# Editing a minibinder against a Bacteroidota four helix bundle protein

The target, a four helix bundle protein from Bacteroidota: MRKELENRLIEFSIQIFELSKVVEKDYFETYLLNQLMRSSASAALNYGEAQGAESKKDFIHKVSLVLKELRESNVNLKILAKTGSVSDQSLMEKASEESKQLVSIFYRTAQTAKKNQGN

The starting minibinder, 89 residues long: DEDDDDDDDDDELRAFLEDFLQAFMEQFGPSGSLGEELEAIMSKKGTKESAPRALDAAVKFAADGDDDEADEDAVVEMAVRLIRFLKRR

Here is the predicted structure of the unmutated complex.
Amino acid sequence: MRKELENRLIEFSIQIFELSKVVEKDYFETYLLNQLMRSSASAALNYGEAQGAESKKDFIHKVSLVLKELRESNVNLKILAKTGSVSDQSLMEKASEESKQLVSIFYRTAQTAKKNQGN
Amino acid sequence: DEDDDDDDDDDELRAFLEDFLQAFMEQFGPSGSLGEELEAIMSKKGTKESAPRALDAAVKFAADGDDDEADEDAVVEMAVRLIRFLKRR
């Protein structure tokens, strides 16, 4: 489960990289793609660090960072999709759907961890 | 002199960013940290670099909120309008 989810975050970063190959790169598309690559990679790194968390509080913090990075990725993907600069809509839709699913997964993960912290 | 070429573009961009900030403040309120960051960015004499920072601040604001799709959609729409405005140049 945790290893599969970590791999899924890494694969999401790869999806962002592959998406970048089918984007017409003007100034703002390049900016959006750079932010996407940064945020998706940070999500994977923060979740990797969460696997070694020293406390439940540390785990909650790192998972909350993962969630924030995934939300940034999702918003940037929504913006990119509306620019009309992506030539492969299948890749655009796959990246957007994966980011939405990852946001949902990590939102629930964070909520569950917060509930268990008090007890 | 280069004032003529850059001044017209800068004035249009500045006017657009002021309207953008005003629309944002009306929708999300003056107490939002994004409004403060946008105002700080716009109060500097940033021009082309102000737009990417405003875009990034808006994205971070949407990412910081709860899962409220209406706020995300509003941020996305504002960002798209900013990009389309700048691409007309």

The site lay mostly on target helices. It included an aromatic group (Y27, F28, Y31), aliphatic side chains (L32, V75, I79), basic residues (K68, R71, K78, K82) and acidic ones (D26, E29, E72). The binder faced it with helices 3 and 4. All structures and binding effects here were computed, and only experiments could confirm them.

Each round edited the running best, initially the starting design, and edits were carried forward only where stated.

## Round 1: V59L and V76N

V59L with V76N was predicted to weaken binding greatly. Binder V59, on helix 3, had rested against target E72, V75 and N76, and binder V76, on helix 4, against target K78, I79 and K82. The edited binder could not be placed reliably. A polar amide may have suited the nonpolar packing at position 76 poorly, but neither edit was tested alone.

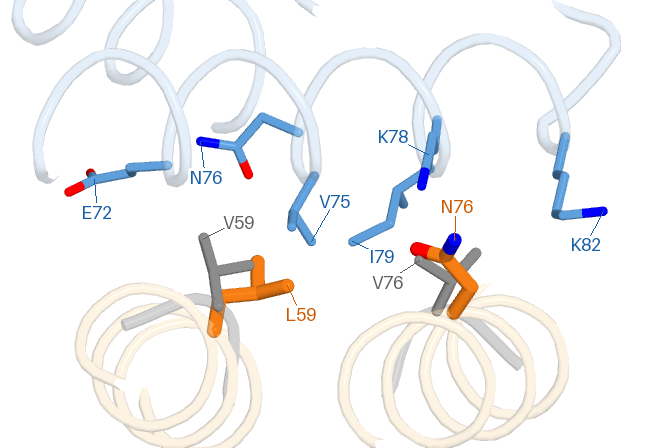
V59L and V76N near target E72, V75, N76, K78, I79 and K82, with old side chains gray, new ones orange and target residues blue. Throughout, dashed lines are the polar contacts of just the one model drawn; a bond that most other predictions lack is treated as absent in the text.

## Round 2: P52A and A79S

P52A with A79S was predicted to be advantageous, and both were carried forward. On helix 3, binder P52 had touched target Y27, F28 and Y31, with a backbone hydrogen bond to Y31; alanine kept only the packing against Y31. Binder S79, on helix 4, met target I79 as alanine had, and binder K48 gained contact with target Y27. Removing proline may have relaxed helix 3, although the pairing left the cause open.

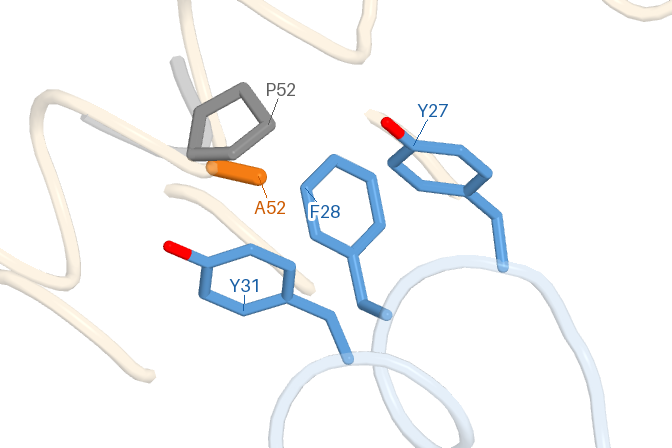
P52A beside target Y27, F28 and Y31.

## Round 3: E49K and V80M

E49K with V80M was predicted to be neutral, and the running best stood. Binder position 49 only grazed target Y27 with either charge. Methionine at 80 kept valine's contacts with target I79 and K82 and added T83. Binder K87 gained a salt bridge to target D26, but hydrogen bonds to target K82 and S85 disappeared, so gains and losses may have cancelled.

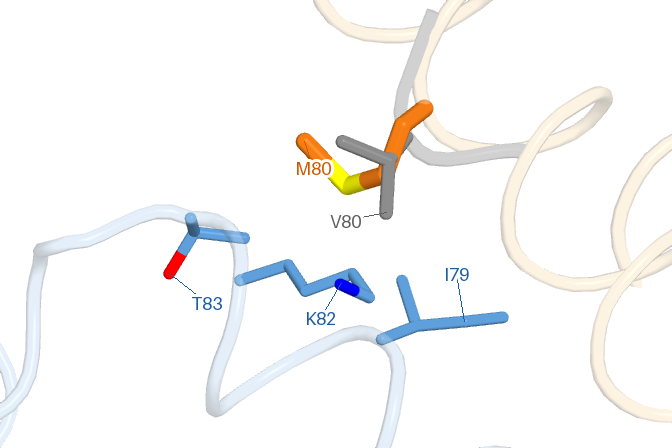
V80M beside target I79, K82 and T83.

## Round 4: G65M and V76W

G65M with V76W was predicted to be severely damaging. The backbone of binder loop residue G65 had hydrogen-bonded to target R71, and binder V76 had sat against target K78, I79 and K82. No dependable arrangement of the new complex emerged. Tryptophan may have been too large, or the loop may have needed glycine's flexibility.

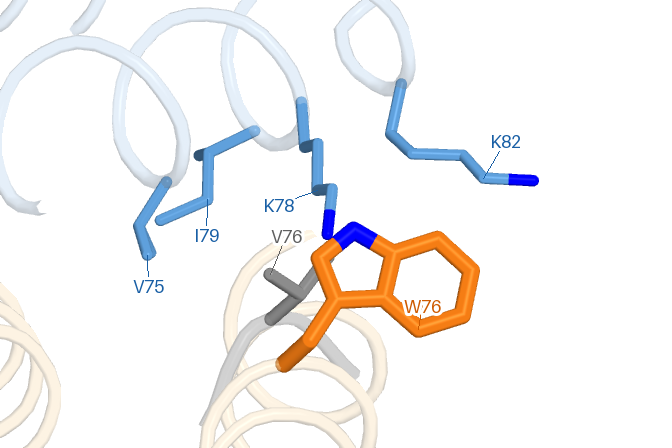
V76W beside target V75, K78, I79 and K82.

## Round 5: L17I and E49R

With L17I and E49R, predicted binding was stronger, and both joined the running best. Binder position 17, on helix 1, had no persistent target contact before or after, and position 49 still only brushed target Y27. Elsewhere, target Y31 gained packing from binder L55 and a hydrogen bond from binder D56. The benefit therefore seemed indirect, perhaps a small shift in how helix 3 sat.

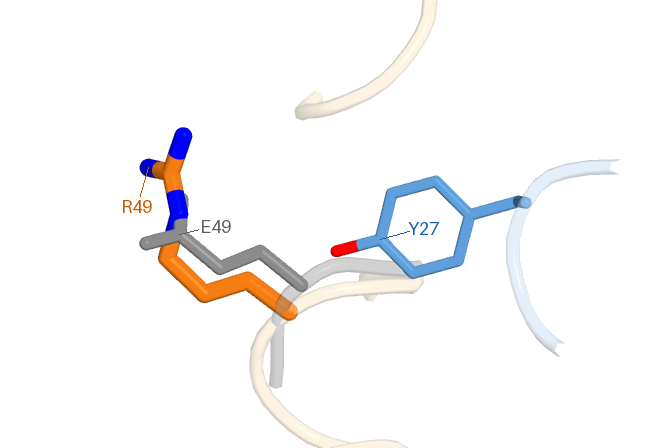
E49R near target Y27.

## Round 6: E2F and V59Q

E2F with V59Q was predicted to destabilize the complex. Binder position 2 stayed out of steady contact. Binder V59 had packed against target E72 and V75, whereas glutamine met V75 and I79 and hydrogen-bonded to N76. That bond may not have repaid the cost of taking a polar group out of water.

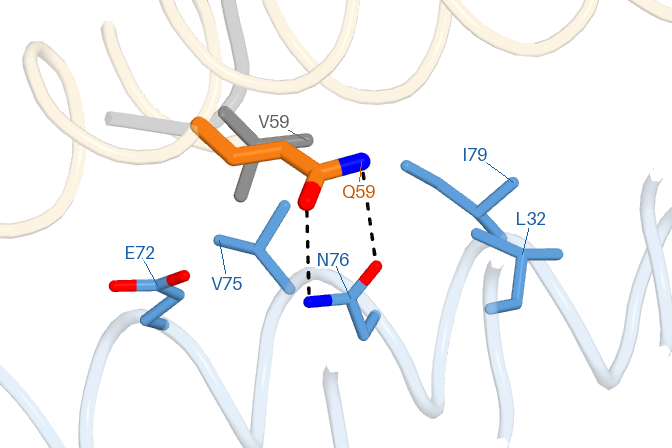
V59Q among target L32, E72, V75, N76 and I79.

## Round 7: V59H, K60R, D67Y and E72Q

V59H, K60R, D67Y and E72Q together were predicted to be deleterious. Histidine at 59 made the same contacts as glutamine had, again hinting that polarity suited this spot poorly. Binder R60 and Y67 held no lasting target contact, and binder Q72 lost glutamate's salt bridge to target K78, although binder D73 formed one instead. No single edit could be blamed.

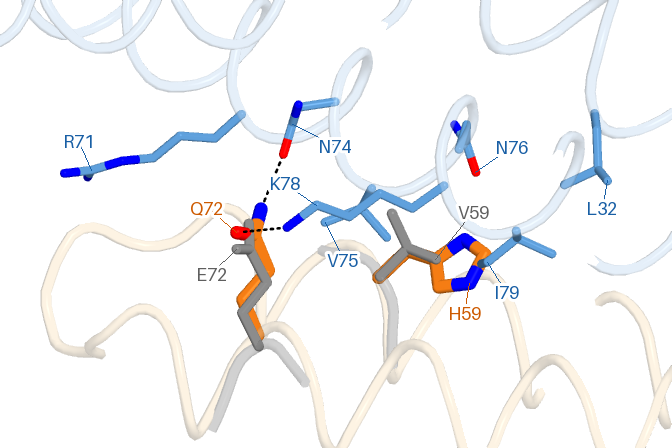
V59H and E72Q near target R71, N74, V75, N76, K78 and I79.

## Round 8: A63M, R84F, L86F and K87F

Predicted binding was weaker with A63M, R84F, L86F and K87F. Binder M63 reached target R71 and V75, and binder F87 lay against target Y27 and F28. However, the end of helix 4 gave up three interactions: R84's hydrogen bond to the backbone of target K82, L86's packing against target F28, and K87's salt bridge to target E29. The new aromatic contacts apparently did not compensate.

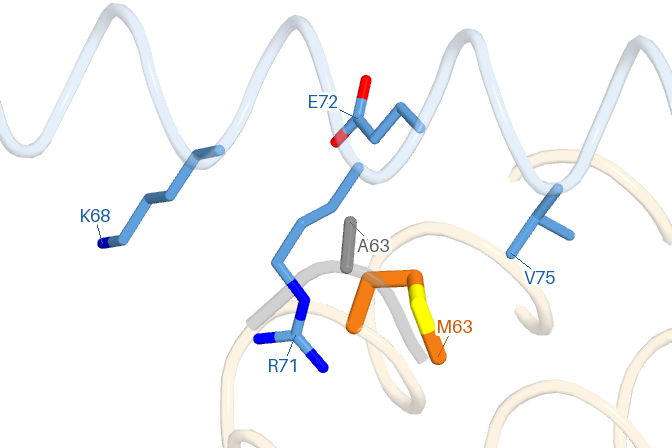
A63M beside target K68, R71, E72 and V75.

## Round 9: A63L and K87E

A63L with K87E was predicted to weaken binding. Leucine kept alanine's contacts with target R71 and E72 and added V75. Binder K87 had paired with target E29 and hydrogen-bonded to the backbone of target T83; glutamate instead put negative charge near target D26 and E29. Repulsion was a plausible cause, though a cost from the larger residue at 63 remained possible.

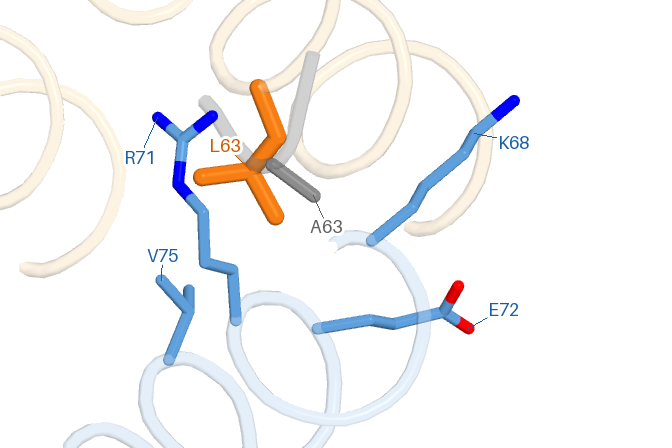
A63L beside target K68, R71, E72 and V75.

## Round 10: E77R and K87V

E77R with K87V was predicted to be strongly deleterious. Binder E77 had lightly touched target K82, and neither new side chain held a steady contact. The salt bridge to target E29 vanished, as did the hydrogen bond from binder D56 to target Y31. Every replacement of K87 had now accompanied a predicted loss, suggesting that its charge mattered, though it was never edited alone.

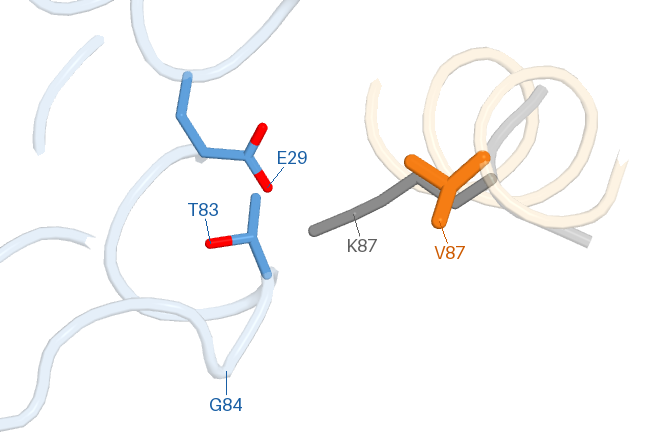
K87V near target E29, T83 and G84.

## Round 11: D56A, D64E, E72Q and V76A

The combination of D56A, D64E, E72Q and V76A was predicted to be damaging. Alanine at 56 lost aspartate's hydrogen bonds to target Y31 and Q35. Binder E64 lost the salt bridge to target K68, binder Q72 traded a salt bridge with target K78 for a hydrogen bond, and binder A76 no longer reached target I79. Any of these losses could have contributed.

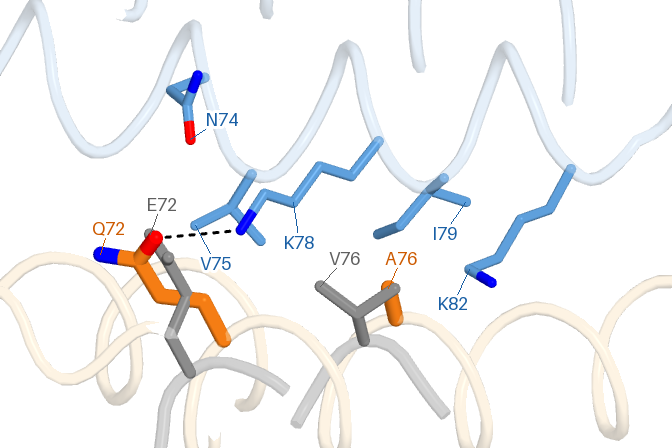
V76A and E72Q beside target N74, V75, K78, I79 and K82.

## Round 12: D64F and V80F

D64F and V80F gave weaker predicted binding. Binder F64 still lay against target K68 but could not form aspartate's salt bridge. Binder V80 had touched target I79, K82 and T83, while phenylalanine touched only K82, and binder R84 lost its hydrogen bond to that residue's backbone. The rigid ring may have fitted less easily than the flexible methionine of round 3.

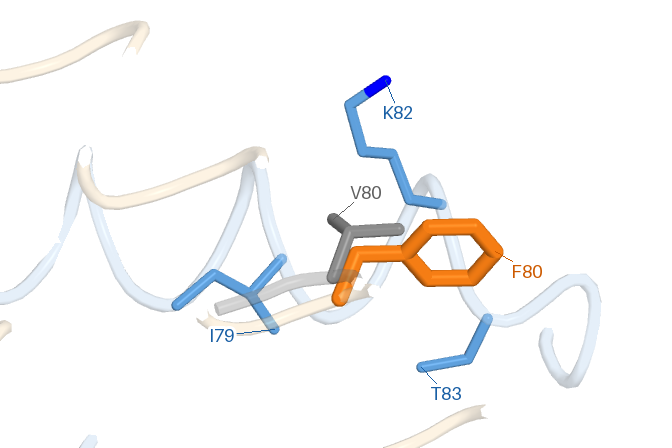
V80F beside target I79, K82 and T83.

## Round 13: E72K and L86A

E72K with L86A was predicted to strengthen binding, and both were kept. Binder K72 gave up glutamate's salt bridge to target K78, but hydrogen-bonded to target N74 and packed against V75 and K78 despite the like charge. Binder A86 still touched target F28, which binder K87 now reached too. Lysine's long hydrocarbon stem may have offset the repulsion, or the smaller residue at 86 may have let the helix settle.

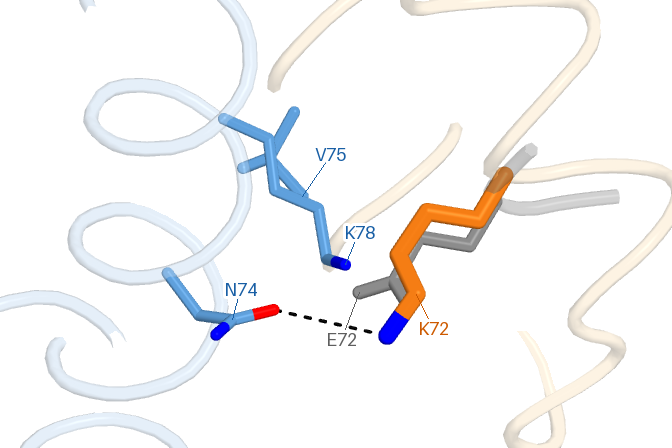
E72K beside target N74, V75 and K78.

## Round 14: R53E, A58T, K60R and A62V

R53E, A58T, K60R and A62V, all on helix 3, were predicted to stabilize the complex and were carried forward. Binder positions 53 and 58 had no steady target contact before or after, and R60 only skimmed target K68 and E72. Valine at 62 met target V75 as alanine had, perhaps covering it more fully. The contacts did not clearly explain the gain.

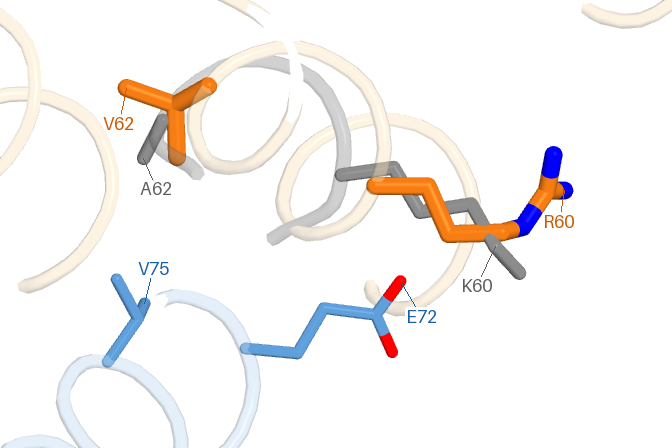
K60R and A62V near target E72 and V75.

## Round 15: V62Y and G65W

V62Y with G65W was predicted to be deleterious. Binder Y62 retained the contact with target V75, and W65, like glycine, made only glancing contact with target R71. With so little change in contacts, crowding or loop strain was only a possible explanation.

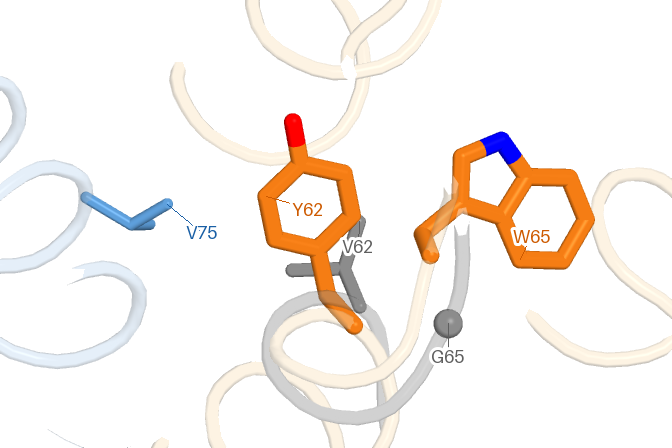
V62Y and G65W near target V75.

## Round 16: K48I and R49W

After K48I and R49W, predicted binding was weaker. Isoleucine at 48 lay against target Y27 and F28 as lysine had, while tryptophan at 49 lost arginine's faint contact with Y27. Both edits removed positive charge from the part of the binder facing the target stretch that holds D26 and E29, which may have mattered, although neither residue had formed a salt bridge.

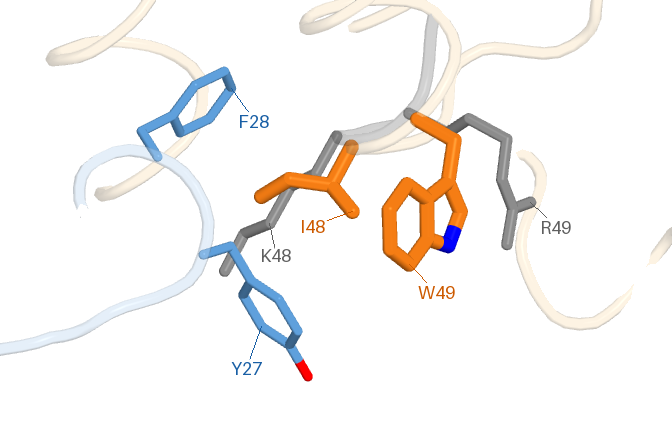
K48I and R49W beside target Y27 and F28.

## Round 17: D64Y and D67W

D64Y with D67W was predicted to be tolerated, with no clear gain, so neither was kept. Binder Y64 preserved the packing against target K68. Loop residue W67 lost aspartate's salt bridge to target R71, and binder K72 lost its contacts with target N74 and V75. These interactions seemed dispensable in this setting.

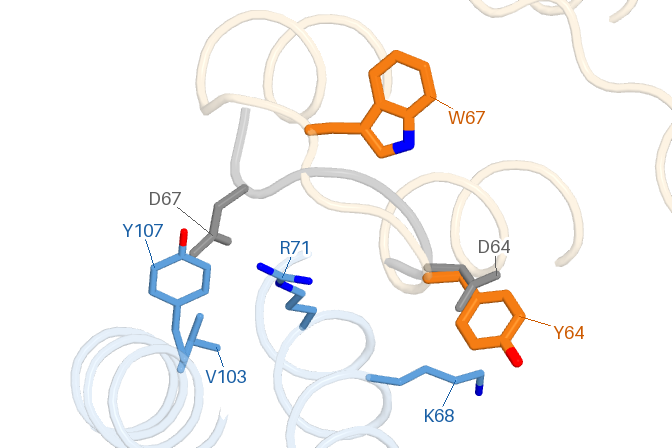
D64Y and D67W with target K68, R71, V103 and Y107.

## Round 18: K48M and V59D

K48M with V59D was predicted to destabilize the complex severely. Binder position 48 still met target Y27 and F28, and position 59 still met target V75. The partners were unchanged, but a carboxylate now lay against a nonpolar side chain, probably at a high cost in lost hydration. The removal of lysine could also have contributed.

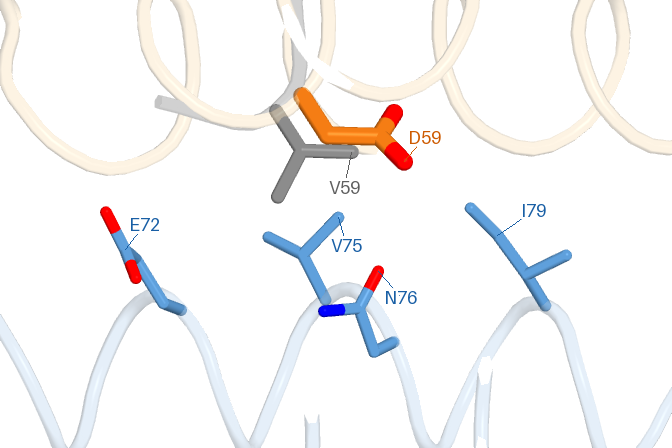
V59D among target E72, V75, N76 and I79.

## Round 19: K48I and V76I

With K48I and V76I, predicted binding was far weaker. Binder I48 kept target Y27 and F28, and binder I76 kept target K78, I79 and K82, so the contacts offered no explanation. Even one extra carbon may have crowded position 76, but K48I had also featured in the loss in round 16.

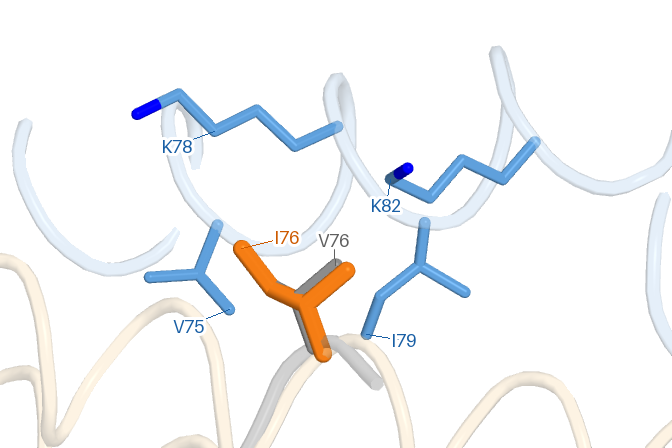
V76I beside target V75, K78, I79 and K82.

## The final design

The best design overall came from round 14: DEDDDDDDDDDELRAFIEDFLQAFMEQFGPSGSLGEELEAIMSKKGTKRSAAEALDATVRFVADGDDDEADKDAVVEMSVRLIRFAKRR

It carried L17I, E49R, P52A, R53E, A58T, K60R, A62V, E72K, A79S and L86A. Its predicted binding was far stronger than that of the starting design, and its interface was modelled with confidence.

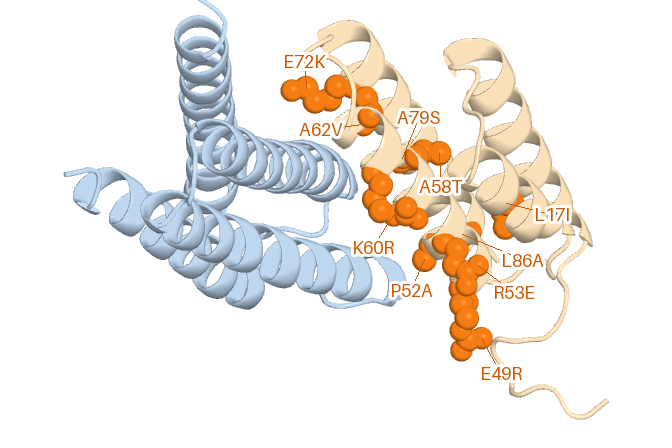
The final complex, with the target pale blue, the binder pale orange and side chains that differ from the start as orange spheres.

## What this target wants from a binder

The predictions favored compact nonpolar side chains over target V75 and I79, supplied by valines at binder positions 59, 62, 76 and 80. Every design that replaced V59 or V76 had weaker predicted binding, even with leucine or isoleucine, whereas methionine was tolerated at 80. Alanine was favored at neighbouring position 63.

At the target's aromatic group, the favored binder packed with K48, I83 and alanines at 51, 52 and 86, while D56 hydrogen-bonded to target Y31 and Q35. Around the edge, the predictions favored binder K87 opposite target E29, binder R84 at the backbone of target K82, and binder K72 beside target N74. The aspartates at binder positions 64 and 67 appeared more replaceable.

The predictions argued against polar or charged residues at binder position 59, changes of size or polarity at 76, aromatic rings at 62 and 80, bulk at 65, and removal of lysine at 48 or 87. Because every round combined edits, each of these preferences remained an inference.